# Mutating a minibinder against an Owenweeksia response regulator

The target comes from an *Owenweeksia hongkongensis* response regulator containing a CheY-like receiver domain and an HTH DNA-binding domain.

Target sequence: MKIMLVDDKDISNFIMRKFIEIRKPDATVKEFTDPAEAFNGINDFNPDIIFLDLNMPIMNGWQFLDKMLTDKLSQKVAILTSSTSNEDMEKSKSYGNVVNFYVKPLTPDELARVFADLNTQS

Starting binder: MSPEEKEKERLKLLKALKEILEELLKGFEKAKKKFKEAKEKRKKAPKTEKKEEKAKEEEALRQVEAVFLLIKEVREMIRRNQ

The predicted pose of the binder on its target:
Amino acid sequence: MKIMLVDDKDISNFIMRKFIEIRKPDATVKEFTDPAEAFNGINDFNPDIIFLDLNMPIMNGWQFLDKMLTDKLSQKVAILTSSTSNEDMEKSKSYGNVVNFYVKPLTPDELARVFADLNTQS
Amino acid sequence: MSPEEKEKERLKLLKALKEILEELLKGFEKAKKKFKEAKEKRKKAPKTEKKEEKAKEEEALRQVEAVFLLIKEVREMIRRNQ
């Protein structure tokens, strides 16, 4: 399983990487604090899922998702953000490749659910 | 699986868990420092910014809690496999 983490905050990526190492130790993980660099790496890495923060400088998560649509990239995205906005949650539903919307950081139980959902969608 | 293969896998898992724990302990100290900094920044923030700074403080606290829970989980996994 190949996992991409996109969050401008190092600590958010660190927490997610440790969750993955404990629960899915065979996964290949690439983390990025620069969303443009992450985006340019999508085709070569071809992640099974992208964990995407919304609130990033220069290129936010919505712009990232819009660019994926323009370039016809269909990789699955789980939004992992500090936003508790119902507007953000409802907006995320308009993106066909967004499979989940979570408030970061995930709890261990929420992470277990994320990986359970990925196995059933495969 | 032979008893010898099970023992090798157990020792490999223990080594990986101890390395994860070491990194988590360092990350925990960093997360606590960031939480303290976010709390002080909220206290000093002008009224117009207090909501935003409170949200940042709450996020930093959740990060401390997440790392702490991971430490607890890893310590239990180590205990079960010793």

All structures here are computed, so every effect on binding is a prediction rather than a measurement.

## Arg80→Glu

With Arg80→Glu included, the binder is predicted to track the starting design, our first baseline, closely. Neither side chain makes lasting contact with the target from this spot late in helix 2, which likely explains why reversing the charge matters so little. Arg80 stays.

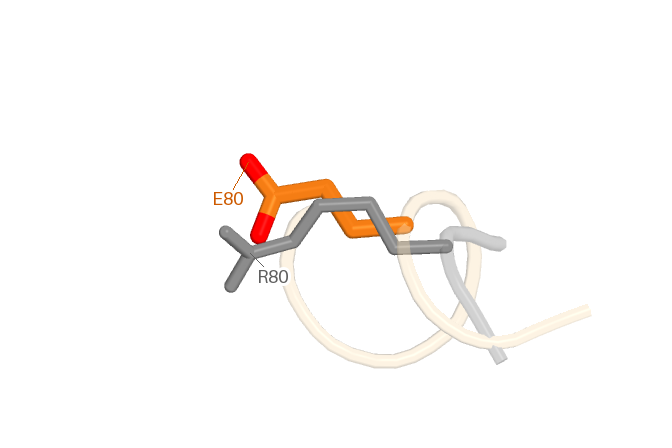
Arg80→Glu, with the old side chain gray and the new one orange; target residues, blue in close-ups, are too distant to appear. Each close-up shows one of several predicted models, with close polar atoms joined by dashes; the description keeps to bonds found in a majority of the models.

## Lys30→Tyr

The modeled interaction between the target and the Lys30→Tyr variant suffers badly. Lys30, in helix 1, has no regular partner on the target, so no lost contact explains why the tyrosine variant cannot be placed reliably. The baseline is unchanged.

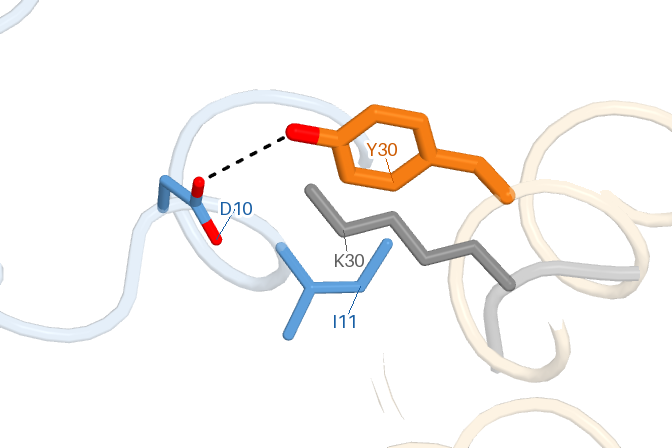
Lys30→Tyr beside target Asp10 and Ile11.

## Glu23→Trp/Leu24→Met/Arg62→Asn

Prediction places Glu23→Trp/Leu24→Met/Arg62→Asn far below the baseline. Beforehand, Glu23 forms a salt bridge with target Lys18, Leu24 rests against target Phe14 and Lys18, and Arg62 hydrogen-bonds to the backbone of target Lys104. The variant has no dependable binding mode and is dropped. Disturbing both helices may be too much, though no single mutation can be blamed.

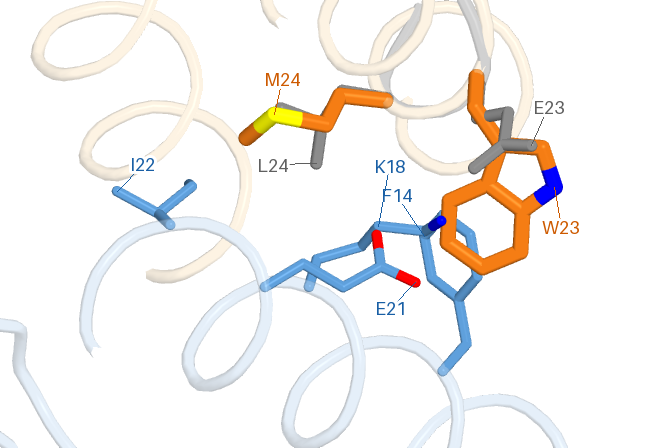
Glu23→Trp/Leu24→Met overlaid on the baseline pose, with target Phe14, Lys18, Glu21 and Ile22.

## Ala66→Lys

The computed verdict on Ala66→Lys is sharply reduced binding. Ala66, in helix 2, tucks its methyl group against target Ile15 and Pro105. With lysine, no convincing complex emerges, probably because a long, charged side chain fits poorly in this snug, nonpolar spot. Alanine stays.

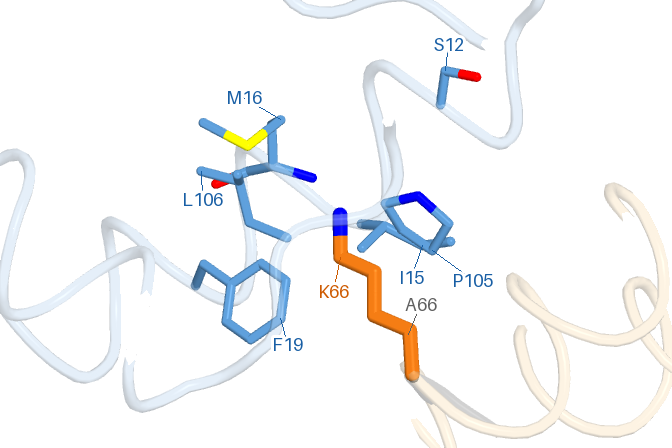
Ala66→Lys overlaid on the baseline pose, near target Ile15, Met16, Phe19 and Pro105.

## Leu70→Val

Leu70→Val is expected to destabilize the complex severely. Leu70 reaches from helix 2 to target Phe19 and Ile22, whereas the variant's position on the target is uncertain. Valine is also hydrophobic, but it is shorter and branches closer to the backbone, so reach and shape may both matter. Leucine is kept.

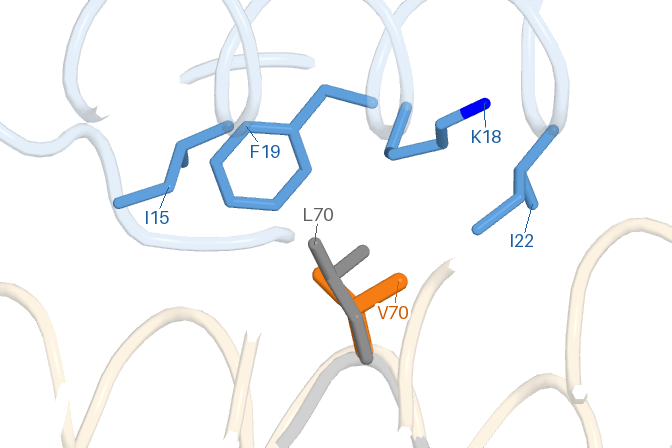
Leu70→Val overlaid on the baseline pose, with target Ile15, Lys18, Phe19 and Ile22.

## Glu23→Gln

Per the model, Glu23→Gln probably does little to affinity. Glutamate pairs with target Lys18 but also sits near the like-charged target Glu21. Glutamine still leans on the lysine and trades the salt bridge for a hydrogen bond, so lost attraction and relieved repulsion may cancel. The baseline stands.

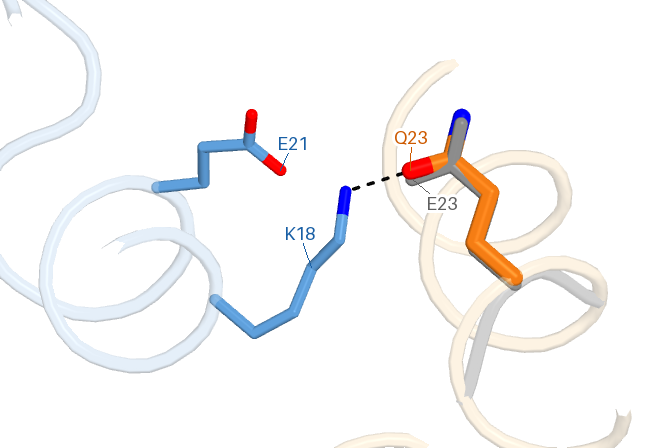
Glu23→Gln beside target Lys18 and Glu21.

## Glu23→Gln/Lys30→Tyr/Lys56→Asn

With Glu23→Gln/Lys30→Tyr/Lys56→Asn included, the binder is predicted to outbind the baseline by a wide margin. Gln23 again hydrogen-bonds to target Lys18. Tyr30, unlike the lysine it replaces, lies against target Asp10 and Ile11 and hydrogen-bonds to the aspartate. A ring tipped with a hydroxyl suits such a partly polar, partly greasy patch. Position 56, in helix 2, has no persistent contact before or after.

It is tempting to credit the tyrosine, yet alone it fares far worse, Gln23 alone is neutral, and Asn56 is untested by itself. The contacts do not explain why the combination differs. All three mutations enter the new baseline.

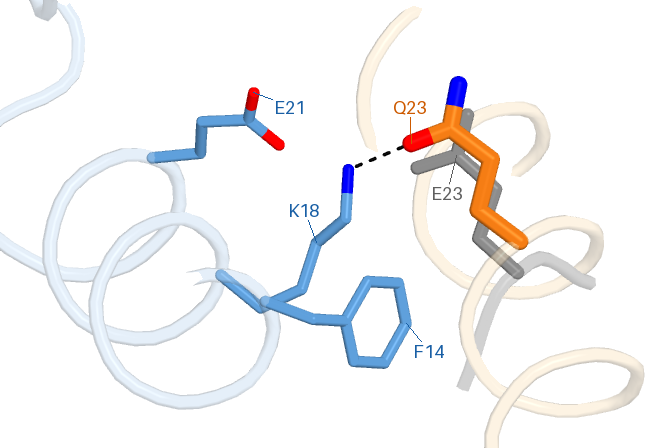
Glu23→Gln with target Phe14, Lys18 and Glu21.

## Glu59→Ser/Leu70→Pro/Glu73→Asp

The predicted interaction suffers heavily under Glu59→Ser/Leu70→Pro/Glu73→Asp. In the baseline, these helix 2 residues meet target Ser82, Phe19 and Arg23 respectively, the last through a salt bridge. The variant yields no trustworthy arrangement and is discarded. Proline may disrupt the helix, and the shorter serine and aspartate may miss their partners, but the effects cannot be separated.

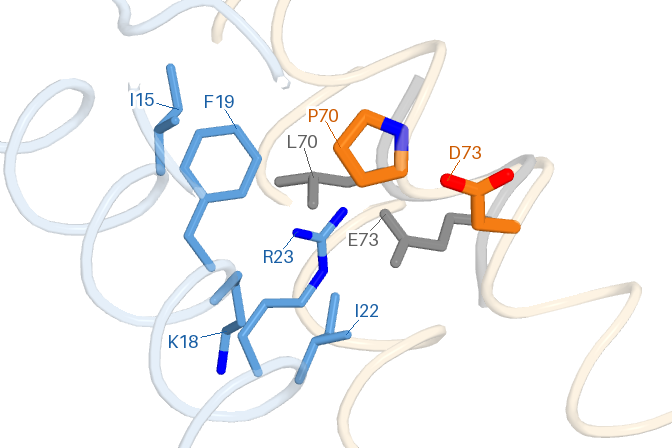
Leu70→Pro/Glu73→Asp overlaid on the baseline pose, near target Phe19, Ile22 and Arg23.

## Leu70→Ile

Modeling ranks Leu70→Ile below the baseline. Isoleucine keeps leucine's contact with target Phe19 and adds target Ile15, so the contacts alone do not account for the drop. Like valine, it branches next to the backbone, which may suit this helical site less well. Leu70 remains.

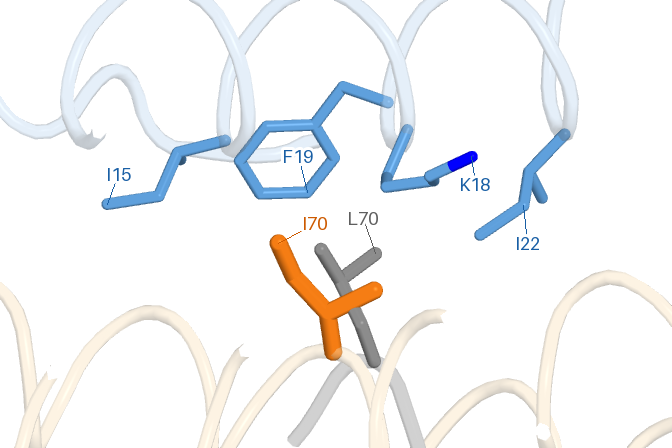
Leu70→Ile among target Ile15, Lys18, Phe19 and Ile22.

## Leu24→Gln/Ala66→Leu/Met77→Phe

The verdict on Leu24→Gln/Ala66→Leu/Met77→Phe is much weaker predicted binding. The original residues all provide packing: Leu24 against target Phe14 and Lys18, Ala66 against target Ile15 and Pro105, and Met77 against target Ile22. Added polarity at 24 or added bulk at 66 and 77 could explain why no clear binding mode appears. None is carried forward.

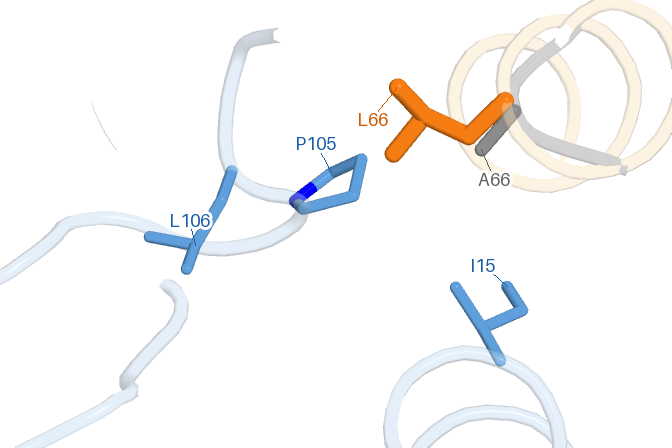
Ala66→Leu overlaid on the baseline pose, with target Ile15, Pro105 and Leu106.

## Leu13→Lys

Leu13→Lys leaves the complex's computed stability about the same. This helix 1 position does not consistently engage the target with either residue, which is presumably why it accepts a charge. The baseline keeps leucine.

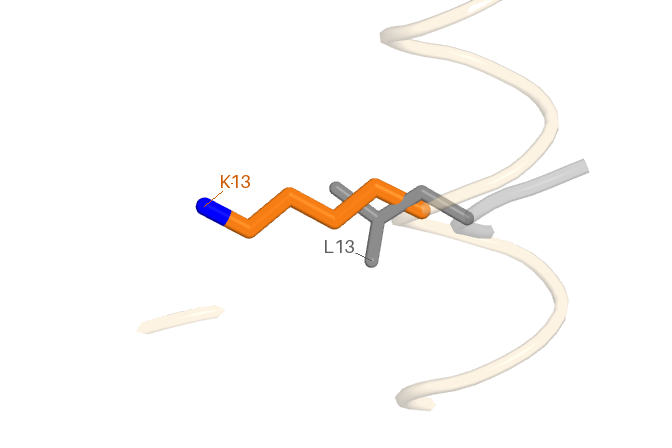
Leu13→Lys, with no target residue near enough to draw.

## Lys34→Leu

Per the model, Lys34→Leu probably boosts affinity. Lysine has no settled contact from this part of helix 1, while leucine sits against target Ile11, which the binder's Tyr30 also touches. Covering more of that hydrophobic side chain is a plausible source of the gain. Leu34 joins the baseline.

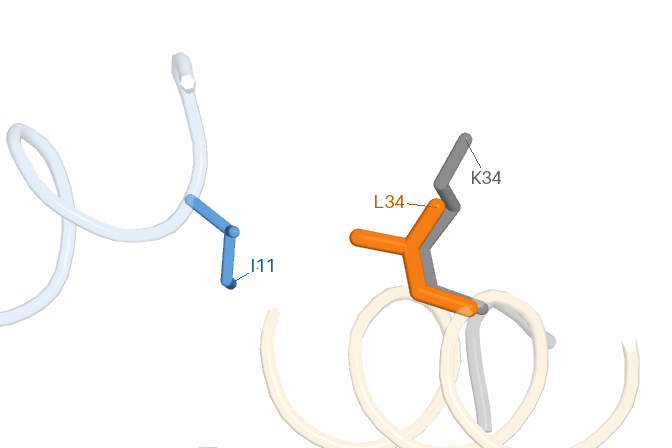
Lys34→Leu beside target Ile11.

## Lys39→Glu/Glu58→Ala/Glu65→His

Carrying Lys39→Glu/Glu58→Ala/Glu65→His, the binder is expected to stay level with the baseline. Position 39 in helix 1 and positions 58 and 65 in helix 2 lack stable target contacts before and after, so their charges seem to matter little. The mutations are not kept.

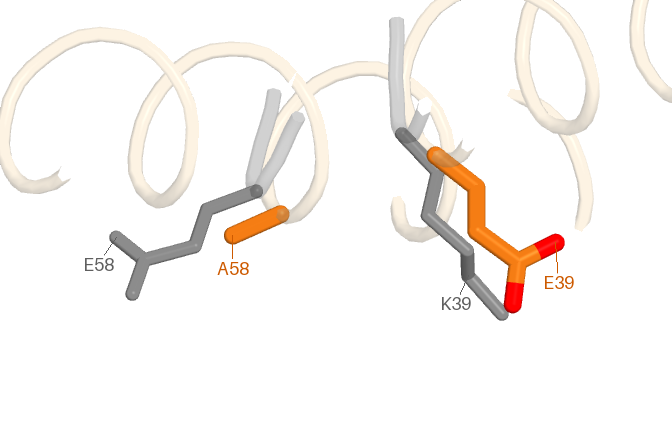
Lys39→Glu/Glu58→Ala, with no target residue in drawing range.

## Gln23→Glu/Tyr30→Lys/Leu34→Tyr

The modeled interaction between the target and the Gln23→Glu/Tyr30→Lys/Leu34→Tyr variant suffers. Glu23 regains its salt bridge to target Lys18, along with its unfavorable neighbor, target Glu21. Lys30 forms a salt bridge with target Asp10 but gives up the tyrosine's packing, while Tyr34 still touches target Ile11 and adds a hydrogen bond to that aspartate.

Elsewhere, Arg62 recovers its hydrogen bond to the backbone of target Lys104, and Ala66 loses target Ile15. The new polar contacts apparently do not repay the lost packing, and the baseline holds.

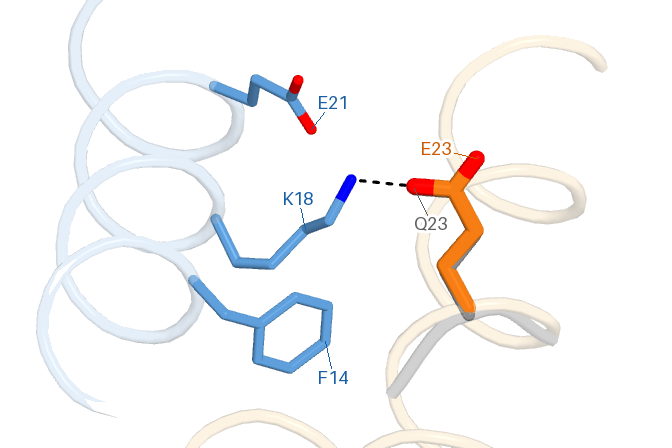
Gln23→Glu with target Phe14, Lys18 and Glu21.

## Arg62→His/Ala66→Ile/Val74→Ala

Prediction puts Arg62→His/Ala66→Ile/Val74→Ala far below the baseline. His62 retains contact with target Pro105, and Ile66 with target Ile15 and Pro105, but Ala74 only grazes target Ile22, where valine sits firmly. That lost packing, crowding at 66 or the removal of arginine could each contribute. The design is set aside.

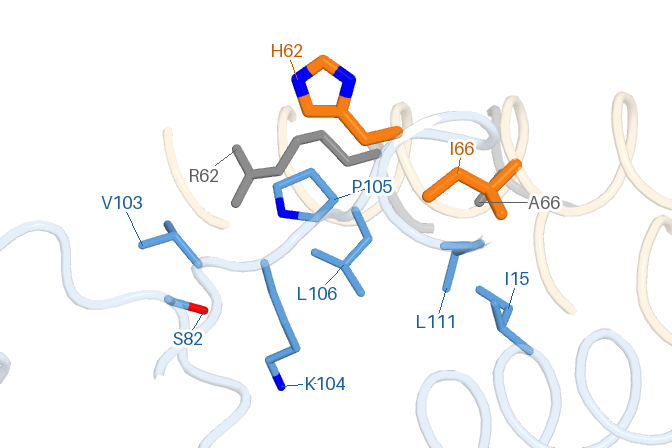
Arg62→His/Ala66→Ile near target Ile15, Lys104 and Pro105.

## Ala31→Met/Glu73→Gln/Met77→Phe

The computed verdict on Ala31→Met/Glu73→Gln/Met77→Phe is greatly reduced binding. In the baseline, Ala31 brushes target Ile11 from helix 1, Glu73 pairs with target Arg23, and Met77 lies on target Ile22. The variant cannot be positioned with any certainty, perhaps because it removes a salt bridge while enlarging two side chains. It is not adopted.

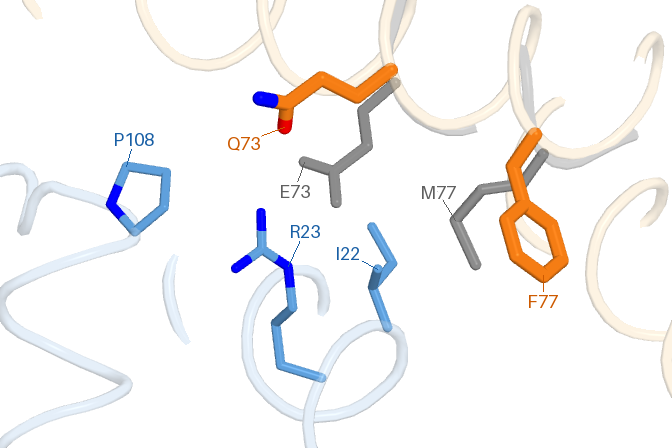
Glu73→Gln/Met77→Phe overlaid on the baseline pose, with target Ile22, Arg23 and Pro108.

## The final design

The best design carries Glu23→Gln/Lys30→Tyr/Lys34→Leu/Lys56→Asn. It is predicted to bind far better than the starting binder, and its interface is modeled with confidence.

Final sequence: MSPEEKEKERLKLLKALKEILEQLLKGFEYAKKLFKEAKEKRKKAPKTEKKEEKANEEEALRQVEAVFLLIKEVREMIRRNQ

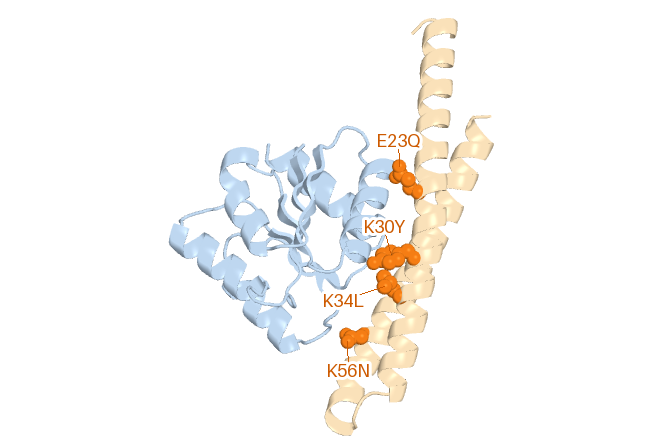
The final complex, with the target pale blue, the binder pale orange and the side chains that differ from the start as orange spheres.

## What this target wants

The predictions favor a close hydrophobic fit along the target's helix from Ile11 to Ile22. On binder helix 2, that means a small Ala66 against target Ile15 and Pro105, Val67 on target Ile15, Leu70 on target Phe19 and Ile22, and Val74 and Met77 around target Ile22. Helix 1 adds nonpolar Ile20 and Leu24, and covers target Ile11 with Leu34 and Tyr30, though the tyrosine is favored only alongside Gln23 and Asn56.

Polar partners complete the modeled interface: binder Gln23, Tyr30 and Gln63 hydrogen-bond to target Lys18, Asp10 and Ser12, while binder Glu59 and Glu73 pair with target Lys104 and Arg23.

The predictions disfavor lysine at binder position 66 and valine or isoleucine at 70. With less certainty, since these mutations come in groups, they also argue against bulky hydrophobics at 66, proline at 70, alanine at 74, phenylalanine at 77, and replacing Leu24, Arg62 or Glu73. Charge changes away from the interface, on their own, make little predicted difference.